Biochemist: The target is an HPt domain-containing protein from Pedobacter: MPQPNSYTAPEYEYIDLSYIETLSNGDLAFEKEIVEIFIDQILEDLHLLNTNFNEGNFNQLKQSAHYMLPSISILGLENKLKTELEALDTLDAPYKILKKHVHTITMVCQKARKEAISLVHTL

The starting nanobody, numbered sequentially along its chain, is: QLQLVESGGGLVQAGGSMRLSCAASRNIGFPAMGWHRQAPGKQRELVAKIFYSATSYADSVKGRFTISRDNTKNTVYLQMNSLKVEDTAVYYCAAIGIDTGETYWGQGTQVTVSS

Backbone model:
């Protein structure tokens, strides 16, 4: 039996539902579809990000980080990844620091994806 | 600064069709866009919204209106078919900013459906 929307929603460690609740405006079918799109899209975004980093394509790395902004922002991850995203936008950090940032983005997005999968089951 | 520019409005006979366009002035950073409308003397109401491939419509326009977008042109569209006099309104493009959660509005385009 799905959990009713009227009780306290589960507290997620990574995702924040404020933005999608604003978008959905009470349309739960739309909200569920948005979260399902995030689950699939974030995998492609992370693959592209890591591929460009591993191949040393740093201009493309910056572009792939920009392309993932809608995905990471729809579930409120931008605030958790602000430092990492700014570093990729400017490319003004040493290689080892950029590597750490790409790893952090990947880890946070993968954990958020697991939370999003759980969320879909309640919608 | 983000600018949303609507086009395609005008006068159309009832039963006719019209396509509205909304171009964003900057790169696509708004996965959620939509259309609202405001008839004279009425409150602004949601018409349609889109997030990637997900769409949602007001009951009054389901089956008649279709929202779509072309990410290569930073443009969202509203195809309006089987238009009714009741569809007469100023139509506004809207985007919800990912960074701020704020809604950005276009200037609006008039749609007038004559009987």
């Amino acid at each position: 039996m799905p959990q009713p929307n009227s009780y306290t929603a589960p507290e997620y460690e990574y995702i924040d539902l404020s933005y999608i609740e604003t978008l959905s405006n009470g349309d739960l079918a739309f909200e569920k579809e948005i979260v399902e799109i995030f689950i699939d899209q974030i995998l492609e975004d992370l693959h592209l990000l890591n591929t460009n980093f591993n191949e040393g394509n740093f201009n493309q790395l910056k572009q792939s980080a920009h392309y993932m902004l809608p995905s990471i922002s729809i579930l409120g991850l931008e605030n958790k990844l602000k430092t990492e995203l700014e570093a990729l936008d400017t490319l003004d950090a040493p290689y080892k620091i950029l590597k750490k940032h790409v790893h952090t983005i990947t880890m946070v997005c993968q954990k958020a994806r697991k939370e999003a999968i759980s969320l879909v089951h309640t919608l | 600064q983000l600018q949303l520019v609507e086009s395609g409005g005008g006068l159309v006979q009832a039963g006719g069709s019209m396509r509205l366009s909304c171009a964003a002035s900057r790169n696509i950073g708004f996965p959620a866009m939509g259309w609202h409308r405001q008839a004279p003397g009425k409150q602004r109401e949601l018409v349609a919204k889109i997030f990637y491939s997900a769409t949602s419509y007001a009951d009054s326009v389901k089956g008649r209106f279709t929202i779509s977008r072309d990410n290569t042109k930073n443009t969202v569209y509203l195809q309006m078919n089987s238009l009714k006099v009741e569809d007469t309104a100023v139509y506004y493009c809207a985007a919800i900013g990912i960074d701020t959660g704020e809604t950005y509005w276009g200037q609006g385009t008039q749609v007038t459906v004559s009987s």

Structural biologist: All structures and binding effects here are computed, not measured, and may be mistaken.

Biochemist: Is G101M a gain or a loss for binding?

Structural biologist: Seemingly a wash, by prediction. The swap gives the binder's CDR3 a flexible, hydrophobic side chain, but neither version has a reliable pose to interpret. Gly101 stays.

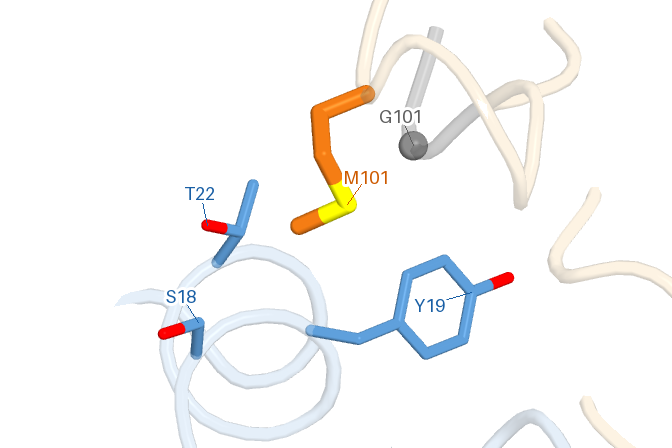
G101M near target Ser18, Tyr19 and Thr22, with the old side chain gray, the new one orange and target residues blue. Dashes in these pictures mark polar contacts in a single prediction; the description keeps to bonds found in a majority of the models.

Biochemist: Is Y52G/S56N harmful or helpful to the complex?

Structural biologist: Harmful, as modelled. CDR2 loses an aromatic ring and trades a hydroxyl for an amide. With the binder's placement uncertain, I can't blame a particular contact.

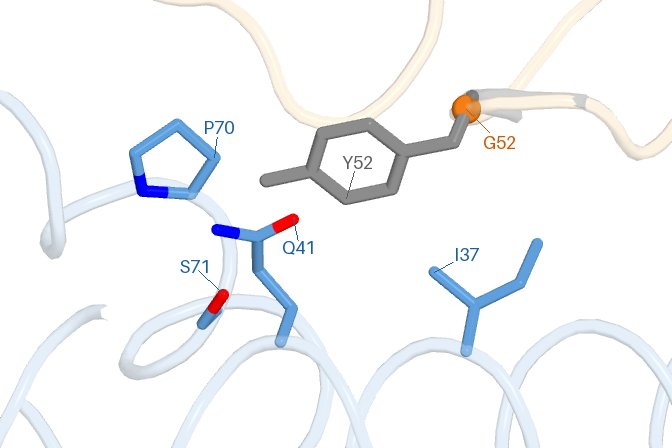
Y52G beside target Ile37, Gln41, Pro70 and Ser71.

Biochemist: How does A32Y/K49D affect recognition of the target?

Structural biologist: Recognition is predicted to suffer. CDR1 gains bulk and a CDR2 charge flips from positive to negative, and either could be responsible.

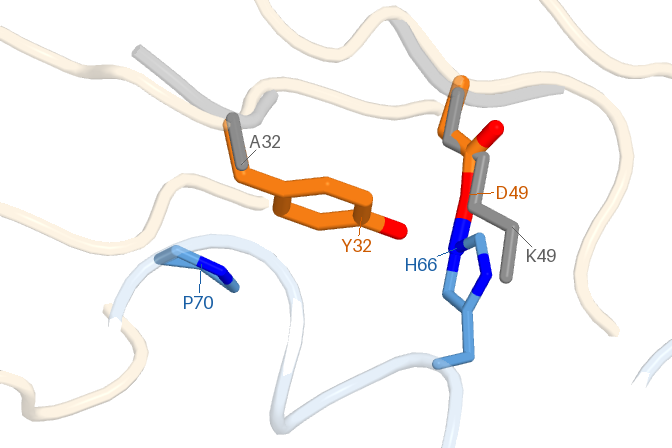
A32Y/K49D with target His66 and Pro70, the old binder laid onto the new pose.

Biochemist: Is the effect of I50T/Y52F on affinity positive, negative or null?

Structural biologist: Negative, in the prediction. One CDR2 side chain becomes smaller and more polar while another loses its hydroxyl. There is no dependable pose to show why that hurts.

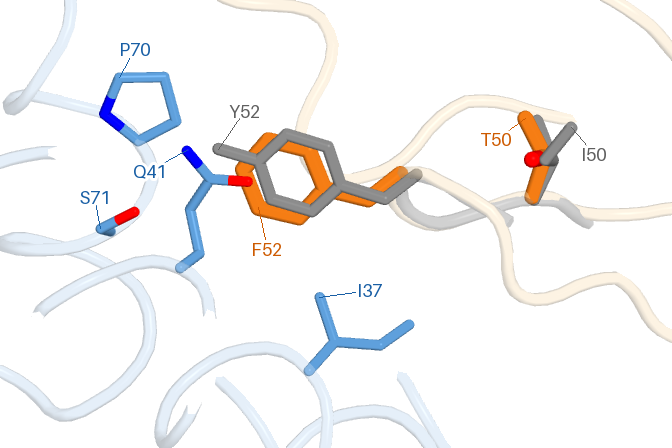
I50T/Y52F with target Ile37, Gln41, Pro70 and Ser71.

Biochemist: Is the binder improved by A54K/S56I?

Structural biologist: It appears not; predicted binding worsens. Two small CDR2 residues become larger, one charged and one hydrophobic, though where they meet the target is unclear.

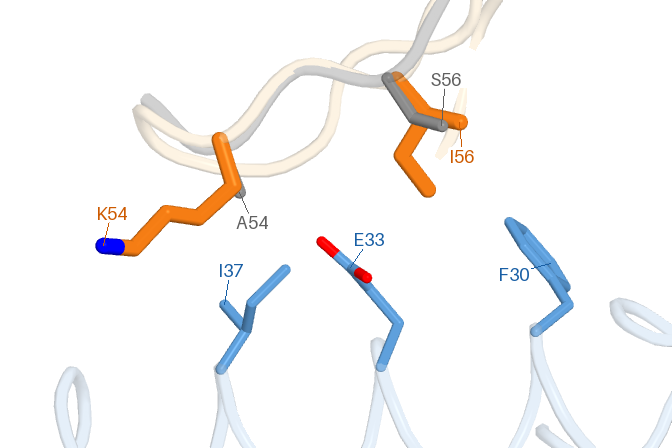
A54K/S56I with target Phe30, Glu33 and Ile37, the old binder overlaid on the new pose.

Biochemist: Is F51S/S56D likely to harm binding?

Structural biologist: Yes, harm is expected. CDR2 gives up a hydrophobic ring and acquires a negative charge, and the binder still finds no convincing position.

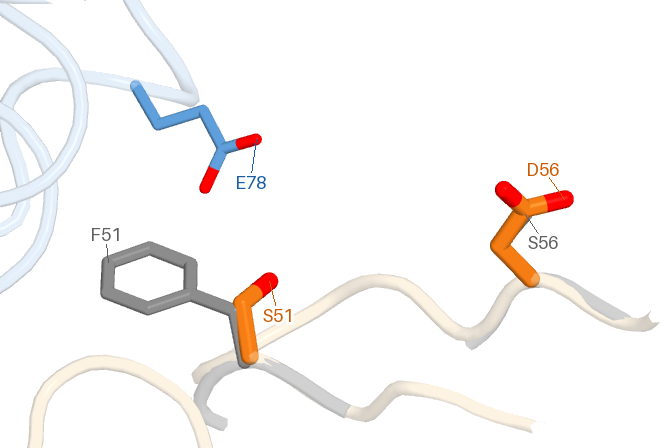
F51S/S56D with target Glu78, the old binder laid onto the new pose.

Biochemist: Would you call Y52F/S53G a gain or a loss?

Structural biologist: A predicted loss. Two neighbouring CDR2 residues each lose a hydroxyl, and glycine may loosen the loop, but the pose is too uncertain to settle the cause.

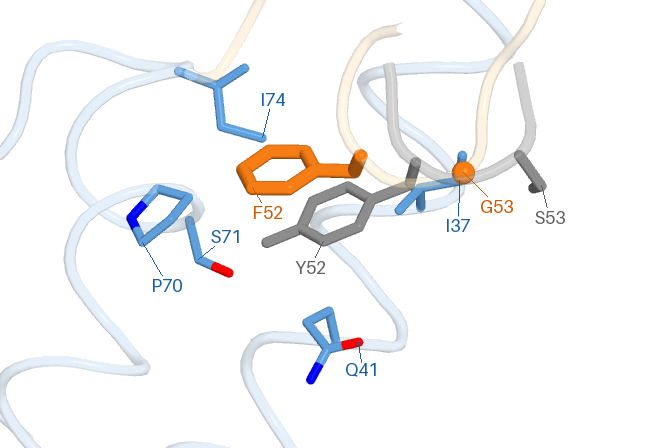
Y52F/S53G with target Ile37, Gln41, Pro70, Ser71 and Ile74.

Biochemist: Does A54D/I98V help or harm the complex?

Structural biologist: It is predicted to harm it. This design adds an acid to CDR2 and shortens a CDR3 side chain, with no trustworthy contacts to explain the result. The starting nanobody remains the best design so far.

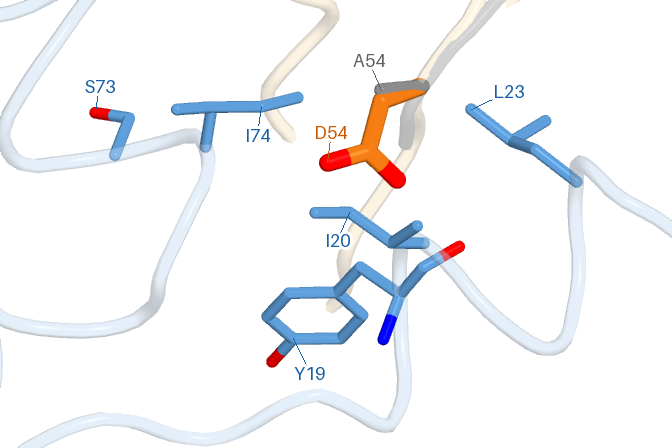
A54D with target Tyr19, Leu23 and Ile74, the old binder overlaid on the new pose.

Biochemist: What does G101K do to recognition?

Structural biologist: Predicted recognition improves. A credible pose emerges, with Lys101 in CDR3 lying against target Tyr19 and hydrogen bonding to target Ser18. Methionine is also long but brings no gain here, so I infer that lysine's charged, hydrogen-bonding tip matters. This swap carries forward.

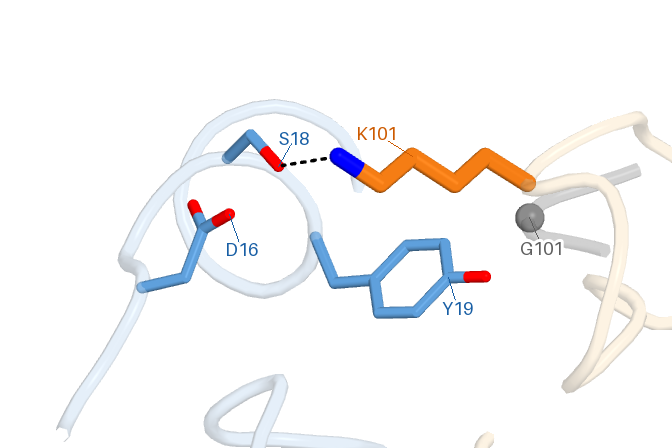
G101K beside target Asp16, Ser18 and Tyr19.

Biochemist: Is adding Y52R/D99A positive, negative or null for affinity?

Structural biologist: Strongly positive, as computed. In CDR2, Tyr52 rests on target Ile37 and hydrogen bonds to target Ser71. Arg52 does both and also reaches target Gln41, which plausibly suits its long stem and polar end. Elsewhere, binder Pro31 gains contact with target Tyr19 and Ile74, and binder Phe51 with target Ile37. CDR3 position 99 makes no lasting contact either way, but removing its charge could still contribute. Both swaps are kept.

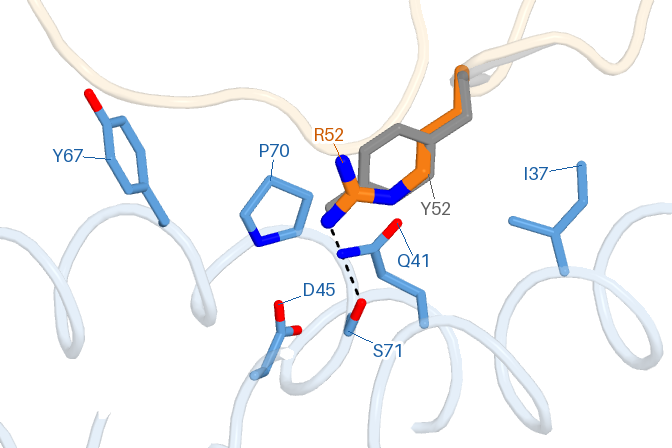
Y52R among target Ile37, Gln41, Asp45 and Ser71.

Biochemist: Does F51Y/I98V improve the binder?

Structural biologist: It appears so, by prediction. Either ring at CDR2 position 51 sits against target Ile34, Ile37, Pro70 and Ile74, a hydrophobic patch. In CDR3, Val98 meets target Ser73 and Glu78 just as isoleucine does. These unchanged contacts don't explain the gain or tell us which swap supplies it. Both join the best design so far.

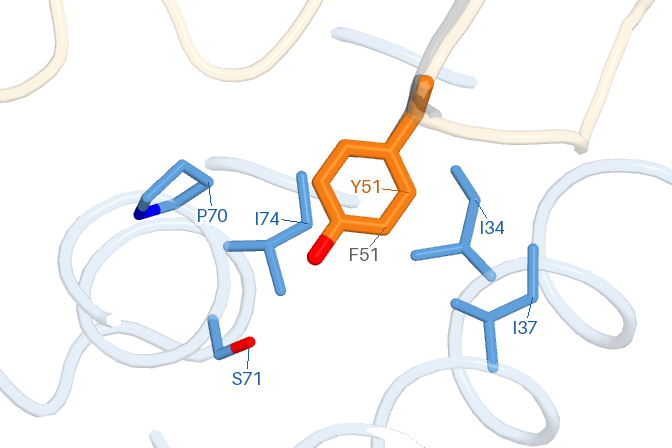
F51Y among target Ile34, Ile37, Pro70 and Ile74.

Biochemist: Should we expect F30G/S53T to harm binding?

Structural biologist: Yes, modelled binding is far worse. The binder's Phe30, in CDR1, has no consistent target contact, and glycine there only grazes target Pro70. In CDR2, Ser53 brushes target Glu33 and Ile37, and threonine only Ile37. The larger changes lie elsewhere. Binder Val98 gains target Tyr19, but binder Pro31, Tyr51 and Arg52 lose their respective contacts with target Tyr19, Ile37 and Ser71. Neither swap is kept.

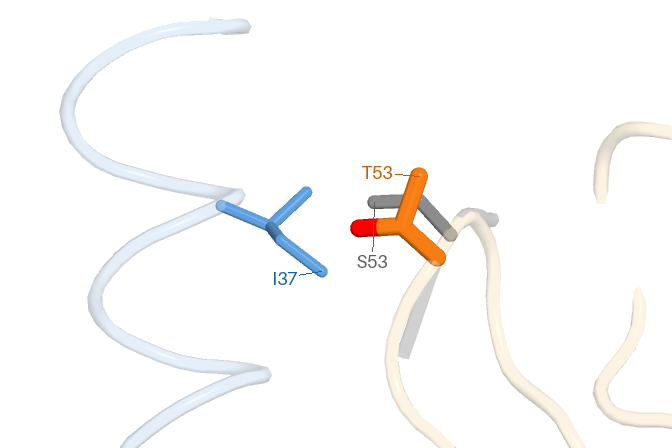
S53T beside target Ile37.

Biochemist: Is R52H/S56E a gain or a loss, in your view?

Structural biologist: Seemingly a loss, as computed. In CDR2, the shorter His52 keeps target Ile37 and hydrogen bonds to target Gln41, but lacks arginine's contacts with target Pro70 and Ser71. Binder Ser56 hydrogen bonds to target Asp27 and leans on target Phe30. Glutamate still touches both but replaces that bond with neighbouring negative charges, which probably repel. Either swap could be costly.

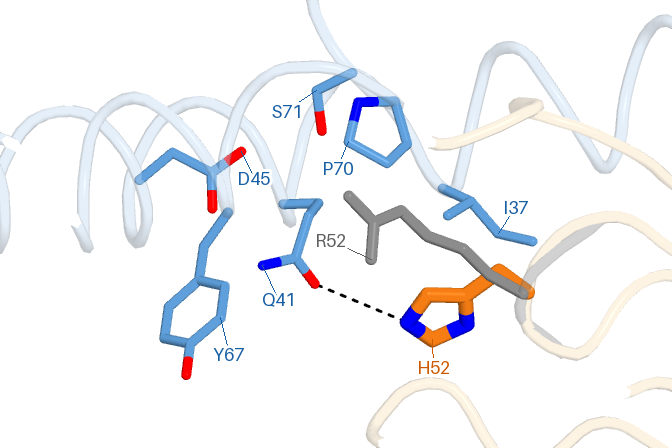
R52H among target Ile37, Gln41, Pro70 and Ser71.

Biochemist: Is S53T alone helpful or harmful to the complex?

Structural biologist: Neither, by prediction. Both side chains only skim target Glu33 and Ile37, so the extra methyl group seems to have little to do. The binder keeps Ser53.

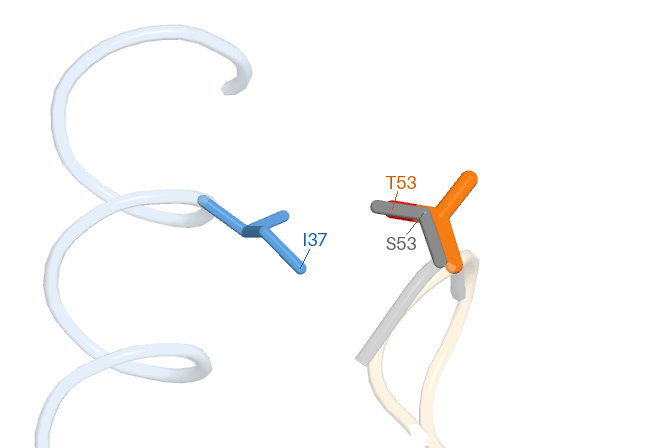
S53T near target Ile37.

Biochemist: How well is the target recognised after P31L?

Structural biologist: Recognition suffers, as modelled. Pro31 in CDR1 sits against target Tyr19, whereas leucine finds no stable partner. Binder Phe30 picks up target Pro70 and binder Val98 picks up target Tyr19. However, binder Tyr51 leaves target Ile37, and binder Arg52 and Ile96 lose their hydrogen bonds to target Ser71 and Tyr19. Proline's rigidity may help seat the whole binder, and it stays.

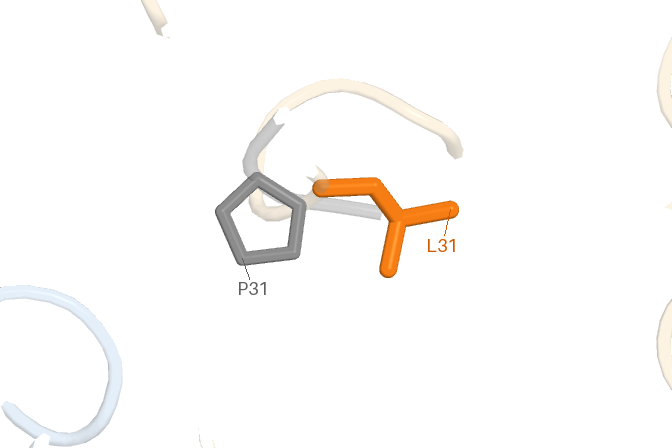
P31L, with the old binder laid onto the new pose.

Biochemist: Does R52L/V98N have a positive, negative or null effect on affinity?

Structural biologist: Strongly negative, in the prediction. Leucine's side chain cannot hydrogen bond, and the binder's broad contact at position 52 dwindles to a brush with target Ile37. In CDR3, the polar Asn98 keeps target Ser73 but loses Glu78. Binder Pro31 also parts from target Tyr19, and binder Lys101 from target Ser18. I suspect the missing arginine matters, though the swaps aren't separated.

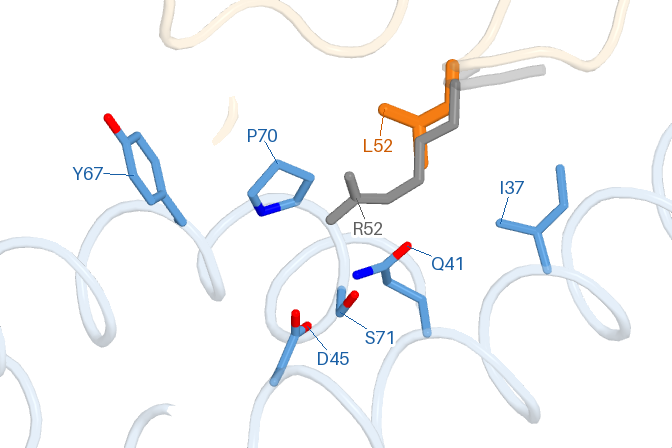
R52L among target Ile37, Gln41, Pro70 and Ser71.

Biochemist: Is the binder improved by Y51F/I96G?

Structural biologist: It seems not; computed binding weakens greatly. Binder Phe51 keeps tyrosine's hydrophobic partners. In CDR3, Ile96 nestles against target Tyr19, Thr22 and Leu23, with a backbone hydrogen bond to Tyr19, while glycine merely grazes that tyrosine. Binder Lys101 loses target Tyr19, although binder Lys49 gains packing against target Leu23. The contacts point toward position 96 without clearing the other swap.

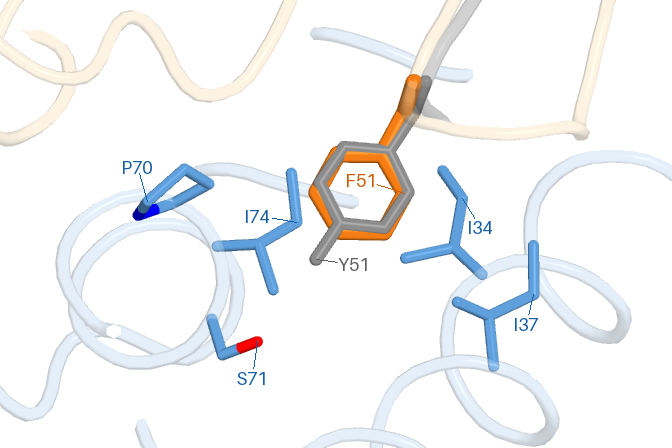
Y51F among target Ile34, Ile37, Pro70 and Ile74.

Biochemist: Is I96T likely to be harmful?

Structural biologist: Yes, weaker binding is expected. Threonine preserves the backbone hydrogen bond and packing with target Tyr19 but loses target Thr22 and Leu23. New contacts from binder Lys49 to target Leu23 and binder Val98 to target Tyr19 don't compensate. That suggests isoleucine's hydrophobic bulk matters here, and Ile96 stays.

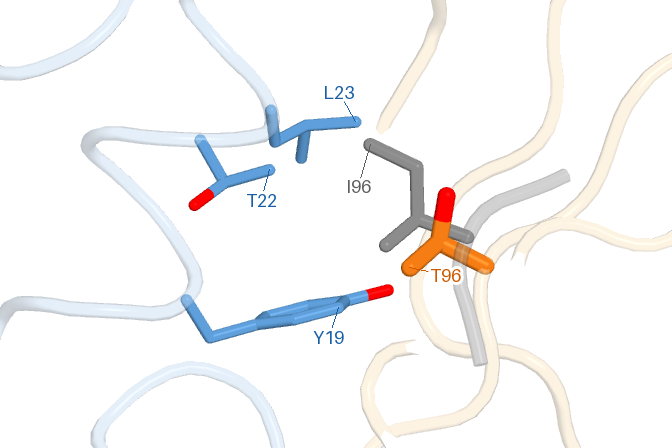
I96T beside target Tyr19, Thr22 and Leu23.

Biochemist: Is F30G by itself a gain or a loss?

Structural biologist: A large predicted loss. As in F30G/S53T, glycine skims target Pro70 and binder Val98 gains target Tyr19, while binder Pro31, Tyr51 and Arg52 lose their respective holds on target Tyr19, Ile37 and Ser71. This swap alone is therefore enough to do that damage. Since the binder's Phe30 has no lasting target contact, I infer that it supports CDR1's shape. It stays.

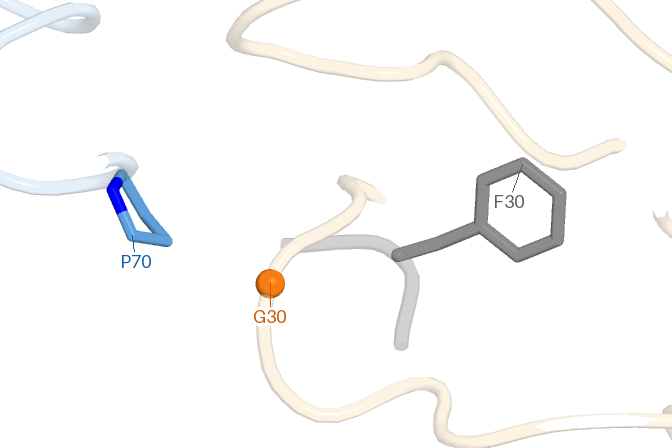
F30G with target Pro70, the old binder overlaid on the new pose.

Biochemist: Which design is best overall?

Structural biologist: The one carrying F51Y/Y52R/I98V/D99A/G101K. It has a confidently modelled interface and is predicted to bind far better than the start: QLQLVESGGGLVQAGGSMRLSCAASRNIGFPAMGWHRQAPGKQRELVAKIYRSATSYADSVKGRFTISRDNTKNTVYLQMNSLKVEDTAVYYCAAIGVATKETYWGQGTQVTVSS

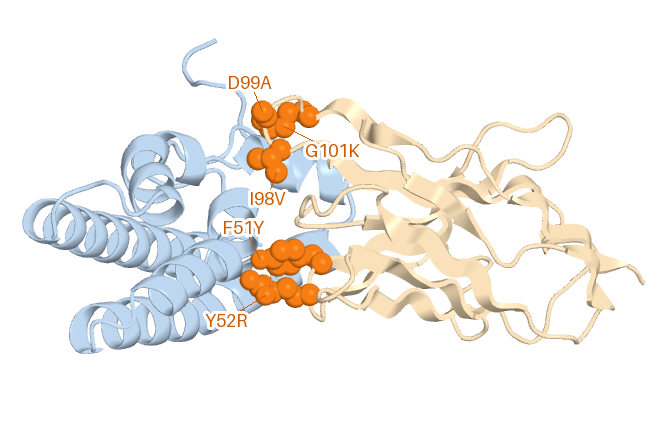
The whole final complex, with the target pale blue, the binder pale orange and side chains that differ from the start as orange spheres.

Biochemist: What does this target want from a binder?

Structural biologist: The predictions favor hydrophobic packing bordered by hydrogen bonds. In CDR2, that means an aromatic ring at 51 for target Ile34, Ile37, Pro70 and Ile74, and a long, polar-tipped Arg52 reaching target Gln41 and Ser71. The binder's small Ala54 and Ser56 lie against target Phe30, with the serine bonding to target Asp27, while binder Lys49 bonds to the backbone of target Leu23 and Ser24.

Around target Tyr19 and Leu23, they favor a binder with bulky, hydrophobic Ile96, rigid Pro31, small Ala32 and long, charged Lys101. Binder Val98 covers target Ser73 and Glu78. They argue against shrinking position 96, putting leucine at 31 or stripping the ring from the binder's Phe30. Less certainly, because those swaps come in pairs, they disfavor shortening Arg52 or placing an acid at 56 beside target Asp27.